Scientist: The target is a ferrous iron transporter FeoA-like domain-containing protein: MSLYDLNLGEKAIIKYINGDDKLTKRLLALGCIEGTEIELKRIAPLGDPIIVNLRGFDLAIRKKDAKNIFLAV

The starting binder is a nanobody, numbered sequentially rather than by an antibody scheme: EVQLLESGGGEVQPGGSLRLSCAASGFTFSDYIMSWYRQAPGKQREWVSTIFPGGFAVYAESVKGRFTISRDNAKNTLYLQMSSLRAEDTAVYYCAAVGRDFGIFMFSPPKDYDYWGQGTLVTVKP

In silico complex, binder last:
């Protein structure tokens, strides 16, 4: 289950990230690691980007990058 | 040369309204994510609102329902309609721009922006 599959208003725990080194390094710099809670706040009308809250920070994430962030069920 | 020039600031009574404008030049405005930030004396720059190229808008909780961000791509102009103004809205207001393909984009702190304006002062009287 990826972040993009999360429902609006739901929270989940990041399990792992299956992305390129740039995405992974960016997320680590934000403190986004396995075990971090993430909440889906908004979805743009066309499904891209999504707005999430992570460690109290609001982030915009592209659909393609959200599909590479995997969640604990 | 890229320029972002804010205007429309001034003094207003509590409960009043102002409309800020940000005239943009030197880049393809319609492709950029545009934001408003504000900075009160002695405080860090605070995110107010962002509008994406397709018109999707998001707001800080403190301004939701009172402020409306908009853009006119034909005029290369970003707007902030402010209403129900309060003393805590007193600040210098800045527009900012960041290009597409942002990957992950953080609203606060504002580290990812390509361009910033010089600011326009809004004063809400006590």
């Amino acid at each position: 289950m990826s972040l993009y599959d999360l429902n609006l208003g739901e929270k989940a725990i990041i399990k792992y990230i299956n992305g390129d080194d740039k995405l992974t390094k960016r997320l680590l710099a934000l403190g986004c690691i396995e075990g971090t809670e993430i909440e889906l706040k908004r979805i743009a009308p066309l499904g891209d980007p999504i707005i999430v809250n992570l460690r109290g920070f609001d982030l915009a994430i592209r659909k393609k990058d959200a599909k590479n962030i995997f969640l604990a069920v | 040369e890229v320029q972002l020039l804010e205007s429309g600031g001034g003094e207003v009574q509590p409960g009043g309204s102002l409309r800020l404008s940000c005239a943009a030049s030197g880049f393809t405005f319609s492709d950029y994510i545009m934001s408003w930030y504000r900075q009160a004396p002695g405080k860090q720059r605070e995110w107010v609102s962002t509008i994406f190229p397709g018109g999707f808008a998001v707001y800080a909780e403190s301004v939701k329902g009172r402020f409306t961000i908009s853009r006119d791509n034909a005029k290369n102009t970003l707007y902030l309609q402010m209403s129900s103004l309060r003393a805590e809205d007193t600040a210098v207001y800045y527009c900012a721009a960041v290009g597409r393909d942002f990957g992950i984009f953080m609203f606060s702190p504002p580290k990812d922006y390509d361009y910033w304006g010089q600011g326009t002062l809004v004063t809400v009287k006590p």

Where does it sit?

Colleague: Its CDR3 loop runs along the target strand from Phe57 to Ile61 and reaches the helix bearing Leu23, Arg26, Leu27 and Leu30. CDR2 covers target Arg42 through Pro45, plus Pro49 and Ile51. All these structures and the effects of edits are computed predictions, untested by experiment.

Scientist: What do G103H and F105L do to the binder?

Colleague: Gly103 and Phe105 form backbone hydrogen bonds with target Arg62 and Ala60, respectively, and Phe105 also rests against Ala60. Predicted binding is greatly improved, making this the working design. Both bonds persist, while His103 touches target Lys22 and Asp65 and hydrogen-bonds to the latter. Filling that polar site plausibly helps, though the edits are not separated.

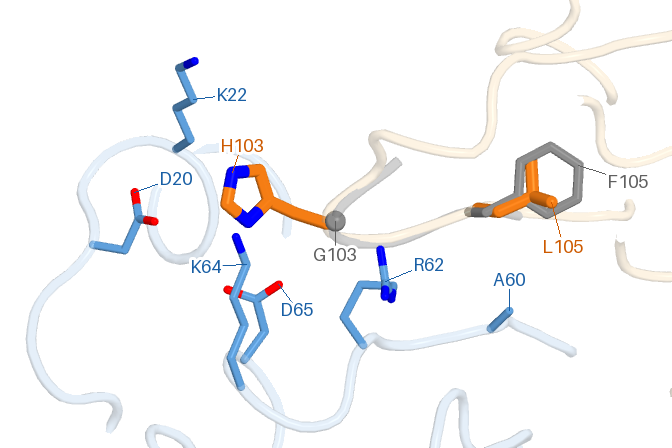
G103H and F105L near target Ala60, Arg62 and Asp65, with old side chains gray, new ones orange and target residues blue. Here and below, any dashes link polar atoms that lie close in one sampled model; the text counts only contacts that most of the models share.

Scientist: What about V58L, I104V and F107Y?

Colleague: Val58 touches target Arg42 and Ile51; Ile104 meets the target helix and Leu59. Phe107 lies against target Ile51, Asp58 and Leu59, pairing backbones with Asp58. The variant ranks lower. Leu58 keeps its partners, but Val104 trades target Leu23 and Leu27 for Ile61, and Tyr107 loses Ile51 and the backbone bond. Either loss could matter.

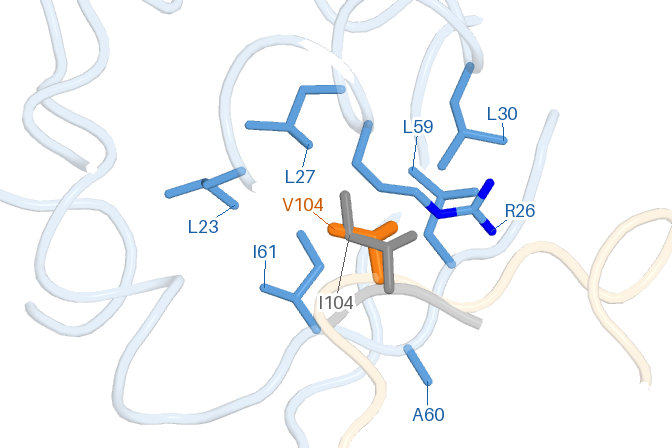
I104V among target Leu23, Leu27, Leu59 and Ile61.

Scientist: And just I104V and F107Y?

Colleague: Ile104 and Phe107 start with those same helix and strand contacts. The predicted effect is strongly negative, and no reliable binding geometry emerges. Only V58L distinguishes these two variants, so it seems to cushion the damage.

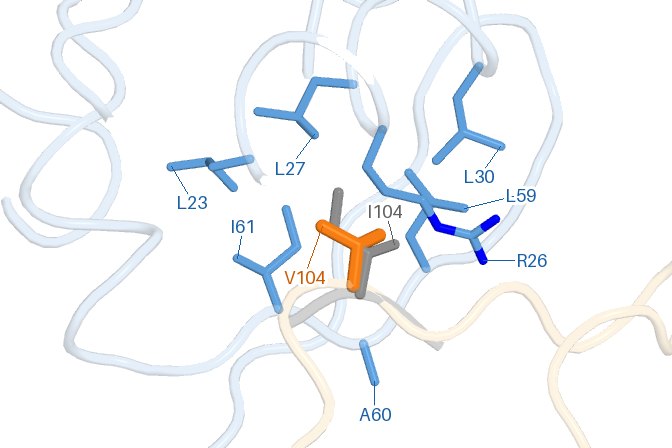
I104V beside target Arg26, Leu27 and Leu59.

Scientist: How do R100L and L105S fare?

Colleague: Arg100 and Leu105 make backbone hydrogen bonds to target Arg62 and Ala60, respectively. This pair ranks far lower and cannot be placed with confidence. Backbone bonds need no particular side chain, so the contacts leave this unexplained.

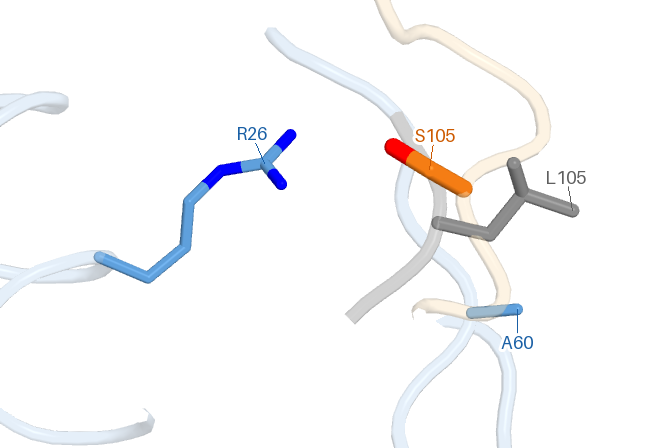
L105S near target Arg26 and Ala60, with the variant laid onto the working design's pose.

Scientist: Suppose the edits are F52W, F107R and P109T.

Colleague: Phe52 touches target Pro49, Ile51 and Ala60, Phe107 lies along the strand, and Pro109 meets target Phe57. Predicted binding is sharply reduced, with no dependable pose. Arginine may suit that largely nonpolar patch poorly, but any of the three could contribute.

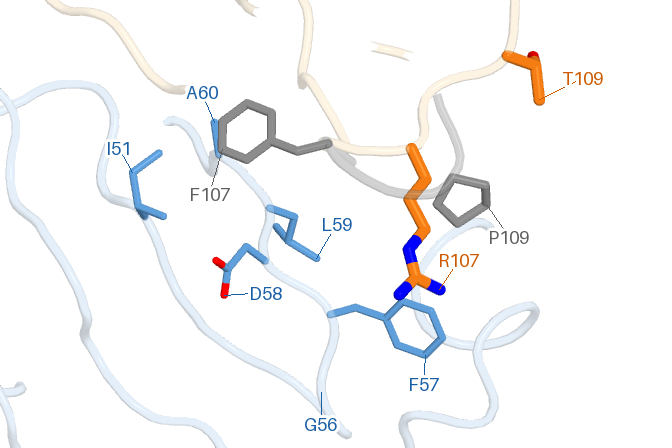
F107R and P109T near target Ile51, Phe57 and Asp58.

Scientist: What happens with A57T, V58L and R100G?

Colleague: Ala57 and Arg100 make backbone hydrogen bonds to target Arg42 and Arg62, while Val58 contacts target Arg42 and Ile51. The variant ranks higher and becomes the working design. Thr57 only grazes Arg42, while Leu58 and Gly100 keep their partners. Phe107 gains target Ala60, and Phe52 loses Ile51. Leucine may fill its site better, consistent with its earlier cushioning, though it is not isolated here.

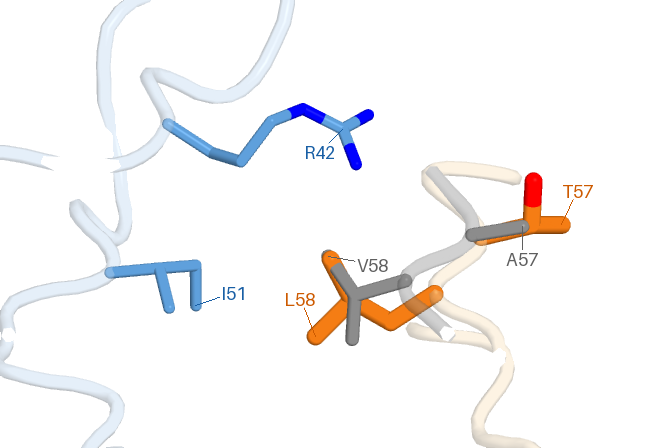
V58L and A57T beside target Arg42 and Ile51.

Scientist: And H103V with S108V?

Colleague: His103 bonds to target Asp65 and the Arg62 backbone; Ser108 just brushes target Phe57. These edits are expected to hurt badly, and the binder's placement becomes uncertain. Valine's inability to form side-chain hydrogen bonds is one possible cause.

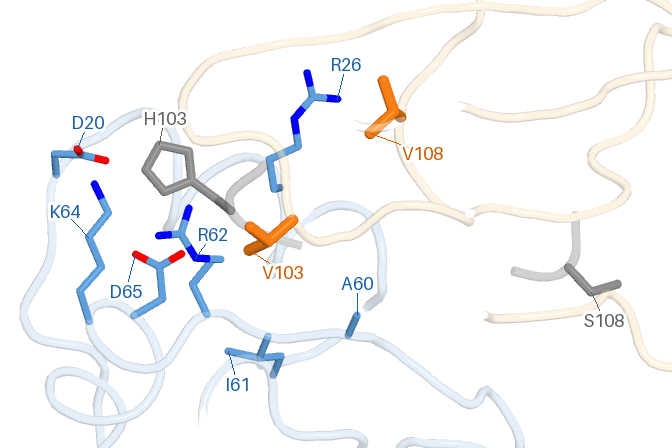
H103V and S108V, shown with target Arg26, Arg62 and Asp65.

Scientist: What about I33V and I104V?

Colleague: Ile33, in CDR1, has no consistent target contact; Ile104 touches target Leu23, Arg26, Leu27 and Leu59. The predicted effect is positive, and both enter the working design. Val104 keeps only Leu27 and Leu59, while Phe107 picks up contact with Leu59. That hardly explains the gain, but the result suggests F107Y was the main liability when paired with I104V.

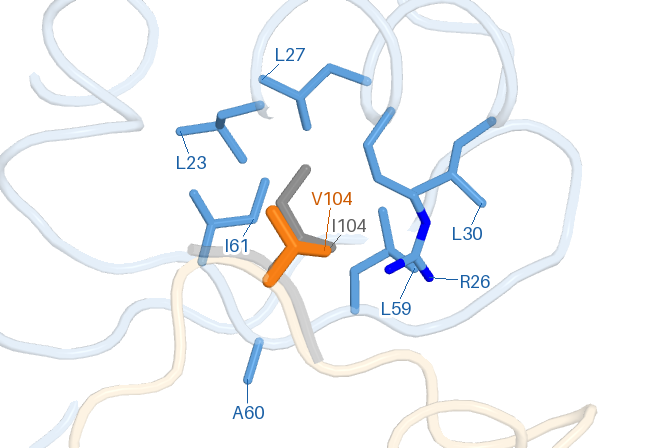
I104V facing target Leu23, Leu27 and Leu59.

Scientist: How about F56L and F107P?

Colleague: Phe56 covers target Arg42, Ala44, Pro45 and Ile51. Phe107 contacts target Ile51 and Asp58 through Ala60, pairing backbones with Asp58. The variant ranks far lower. The binder shifts: Leu56 meets target Ala44, Pro49 and Ile51, Pro107 bonds to target Arg26, and His103 loses its Arg62 bond, although binder Lys64 gains a salt bridge to target Asp58. Proline lacks a backbone NH, which may disrupt strand pairing.

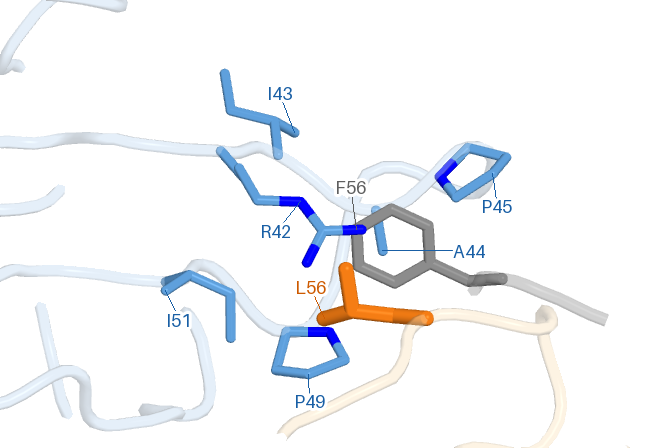
F56L among target Arg42, Ala44, Pro45, Pro49 and Ile51.

Scientist: What do F52W, H103K and S108F do?

Colleague: Phe52 rests on target Pro49 and Ala60, His103 engages target Leu23, Arg62 and Asp65, and Ser108 skims target Phe57. Predicted binding is greatly reduced, without a trustworthy pose. The larger side chains may crowd the interface.

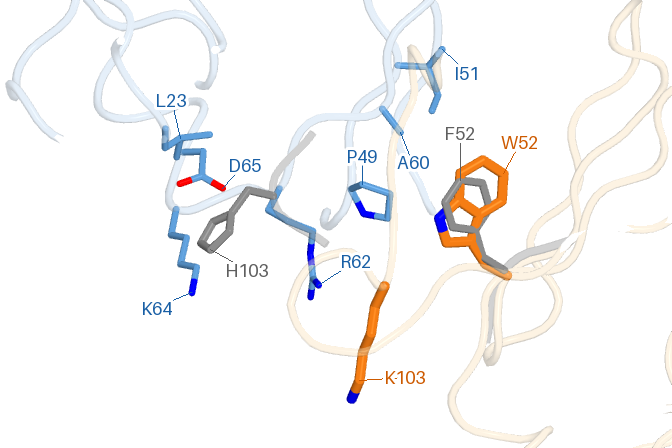
H103K and F52W near target Pro49, Ala60 and Asp65, with the variant overlaid on the working design's pose.

Scientist: And T57D with V104L?

Colleague: Thr57 lightly contacts target Arg42, and Val104 touches target Leu27 and Leu59. Predicted binding is essentially unchanged, so the working design stays. Asp57 makes a backbone hydrogen bond to Arg42, and Leu104 adds target Leu23, Arg26 and Ile61. Extra contacts apparently need not bring a gain.

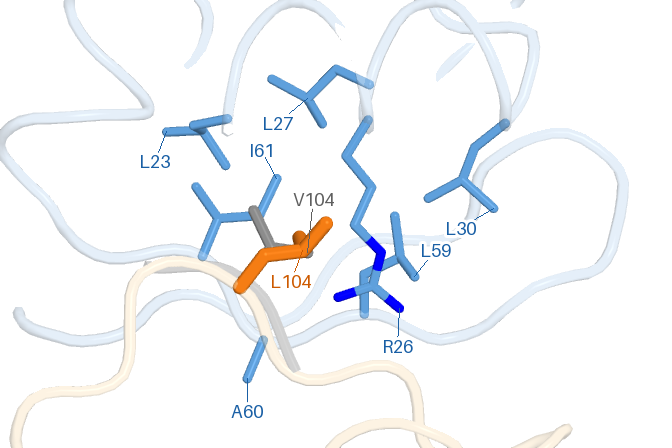
V104L among target Leu23, Arg26, Leu27, Leu59 and Ile61.

Scientist: What follows from H103S and M106I?

Colleague: His103 lies against target Leu23 and Asp65, while Met106 spans target Leu30 and Leu59. The predicted effect is negative. Ser103 keeps the hydrogen bonds but loses histidine's packing, Ile106 reaches only Leu30, and Phe107 loses target Ile51. Looser packing is a likely cause.

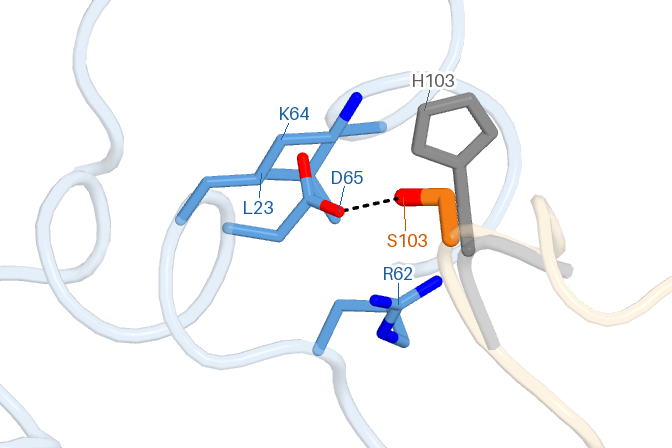
H103S beside target Leu23, Arg62 and Asp65.

Scientist: Consider H103G, F107Y and D112W.

Colleague: His103 engages target Asp65, Phe107 pairs with the strand, and Asp112 forms a salt bridge with target Arg26. This combination ranks far lower. Gly103 retains only its backbone bond, Tyr107 merely rests on target Asp58, and Trp112 lies against Arg26 and Leu30. That new packing probably cannot replace the lost polar interactions.

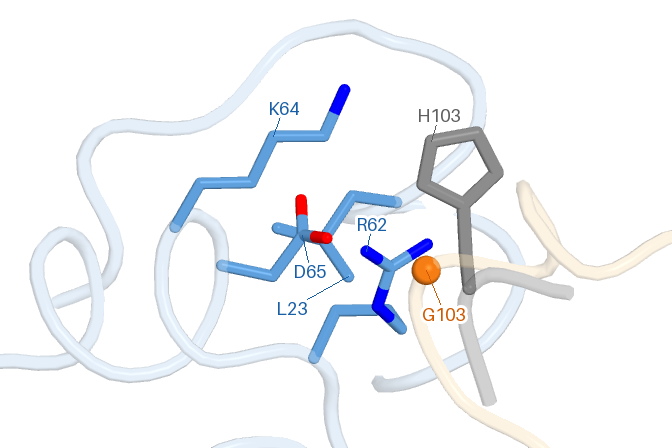
H103G near target Arg62 and Asp65.

Scientist: What if M106Q accompanies F107Y and D112W?

Colleague: Met106 touches target Leu30 and Leu59, alongside Phe107's strand contacts and Asp112's salt bridge. Predicted binding is much reduced. The binder moves, leaving Gln106 grazing target Asp58, Tyr107 without a stable partner and Trp112 on target Arg26 and Leu30. Polar glutamine may be a poor match for the leucines, though its share is unclear.

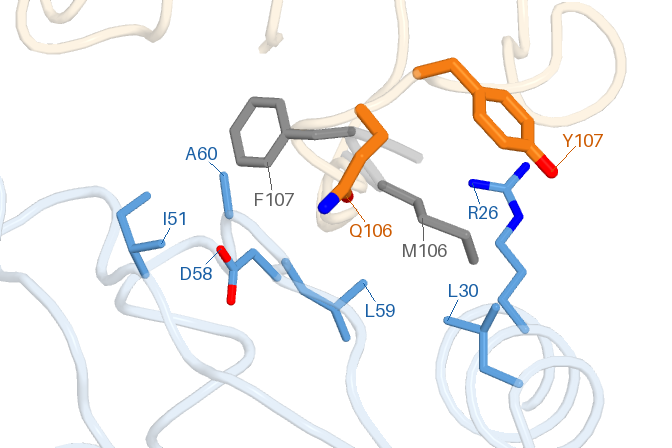
F107Y and M106Q near target Leu30, Ile51, Asp58 and Leu59.

Scientist: How do F56Y and M106W compare?

Colleague: Phe56 covers target Arg42, Ala44, Pro45 and Ile51, and Met106 bridges those two leucines. The edits are expected to hurt considerably. Tyr56 loses Arg42 and Ile51, although Trp106 keeps both leucines and adds target Phe57. Binder Lys64 also approaches target Arg42, so lost packing and charge repulsion may both contribute.

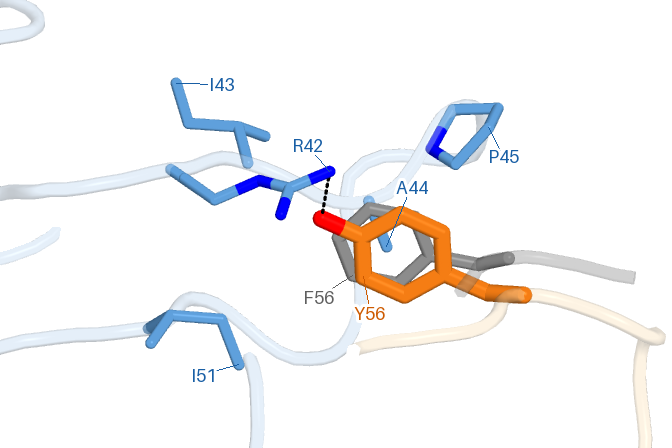
F56Y beside target Arg42, Ala44, Pro45 and Ile51.

Scientist: And F52S with L58M?

Colleague: Phe52 contacts target Pro49 and Ala60; Leu58 contacts target Arg42 and Ile51. The variant ranks far lower, with no convincing placement. Serine may leave the nonpolar patch uncovered, but methionine's role cannot be separated.

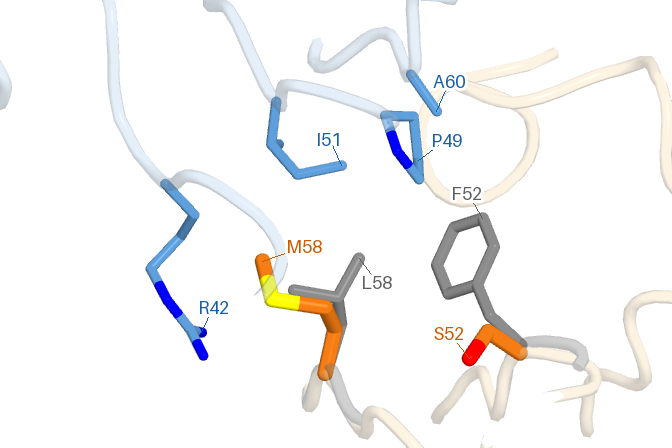
L58M and F52S near target Arg42, Pro49, Ile51 and Ala60, with the variant superimposed on the working design's pose.

Scientist: What about H103S, F107Y and D112W?

Colleague: His103 bonds to target Arg62 and Asp65, Phe107 to target Asp58, and Asp112 to target Arg26. Predicted binding is reduced. Ser103 keeps its bonds, Tyr107 touches target Ile51 and Asp58 without pairing backbones, and Trp112 replaces the salt bridge with packing. The loss is smaller than in the otherwise identical Gly103 variant, suggesting that the Asp65 bond matters.

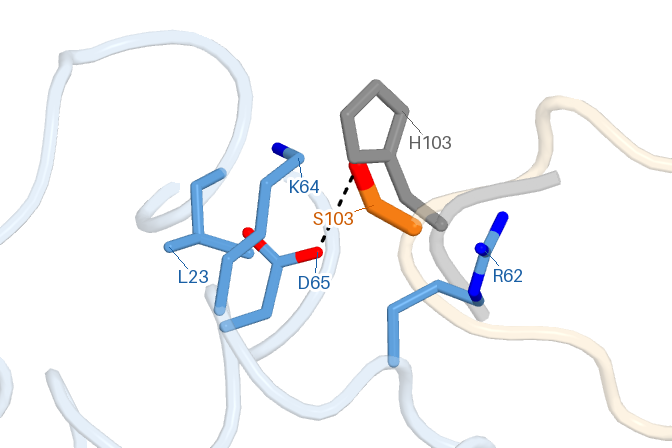
H103S with target Leu23, Arg62, Lys64 and Asp65.

Scientist: Which design comes out best overall?

Colleague: The working design carrying I33V, A57T, V58L, R100G, G103H, I104V and F105L ranks far higher than the start, with a confidently predicted interface: EVQLLESGGGEVQPGGSLRLSCAASGFTFSDYVMSWYRQAPGKQREWVSTIFPGGFTLYAESVKGRFTISRDNAKNTLYLQMSSLRAEDTAVYYCAAVGGDFHVLMFSPPKDYDYWGQGTLVTVKP

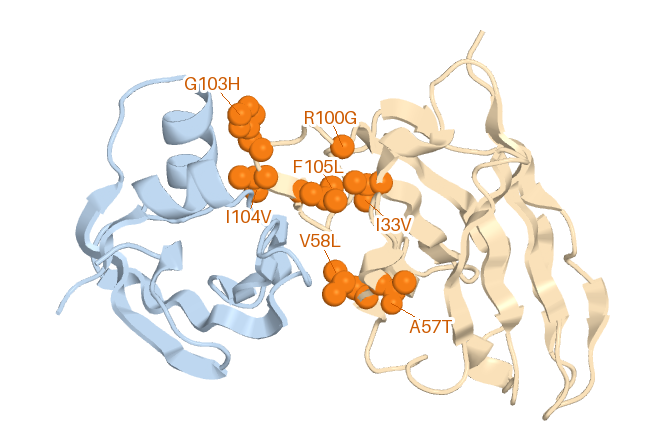
The final complex, with the target pale blue, the binder pale orange and side chains that differ from the start as orange spheres.

Scientist: So what does this target want from a binder?

Colleague: The predictions favor a CDR3 whose backbone at 103, 105 and 107 pairs with target Arg62, Ala60 and Asp58. At 103 they prefer histidine, which both packs and hydrogen-bonds to target Asp65. Binder position 104 accepts aliphatic side chains of different sizes, Met106 suits target Leu30 and Leu59, Phe107 covers the strand, and acidic Asp112 complements target Arg26. Binder Phe52, Phe56, Leu58 and Phe102 supply hydrophobic cover around target Pro45, Pro49, Ile51 and Ala60.

The predictions disfavor replacing binder Phe52, Phe56, His103, Met106, Phe107 or Asp112, even tyrosine for phenylalanine, although those edits all come in combinations. They favor preserving the backbone pairing and matched chemistry over simply adding bulk or contacts.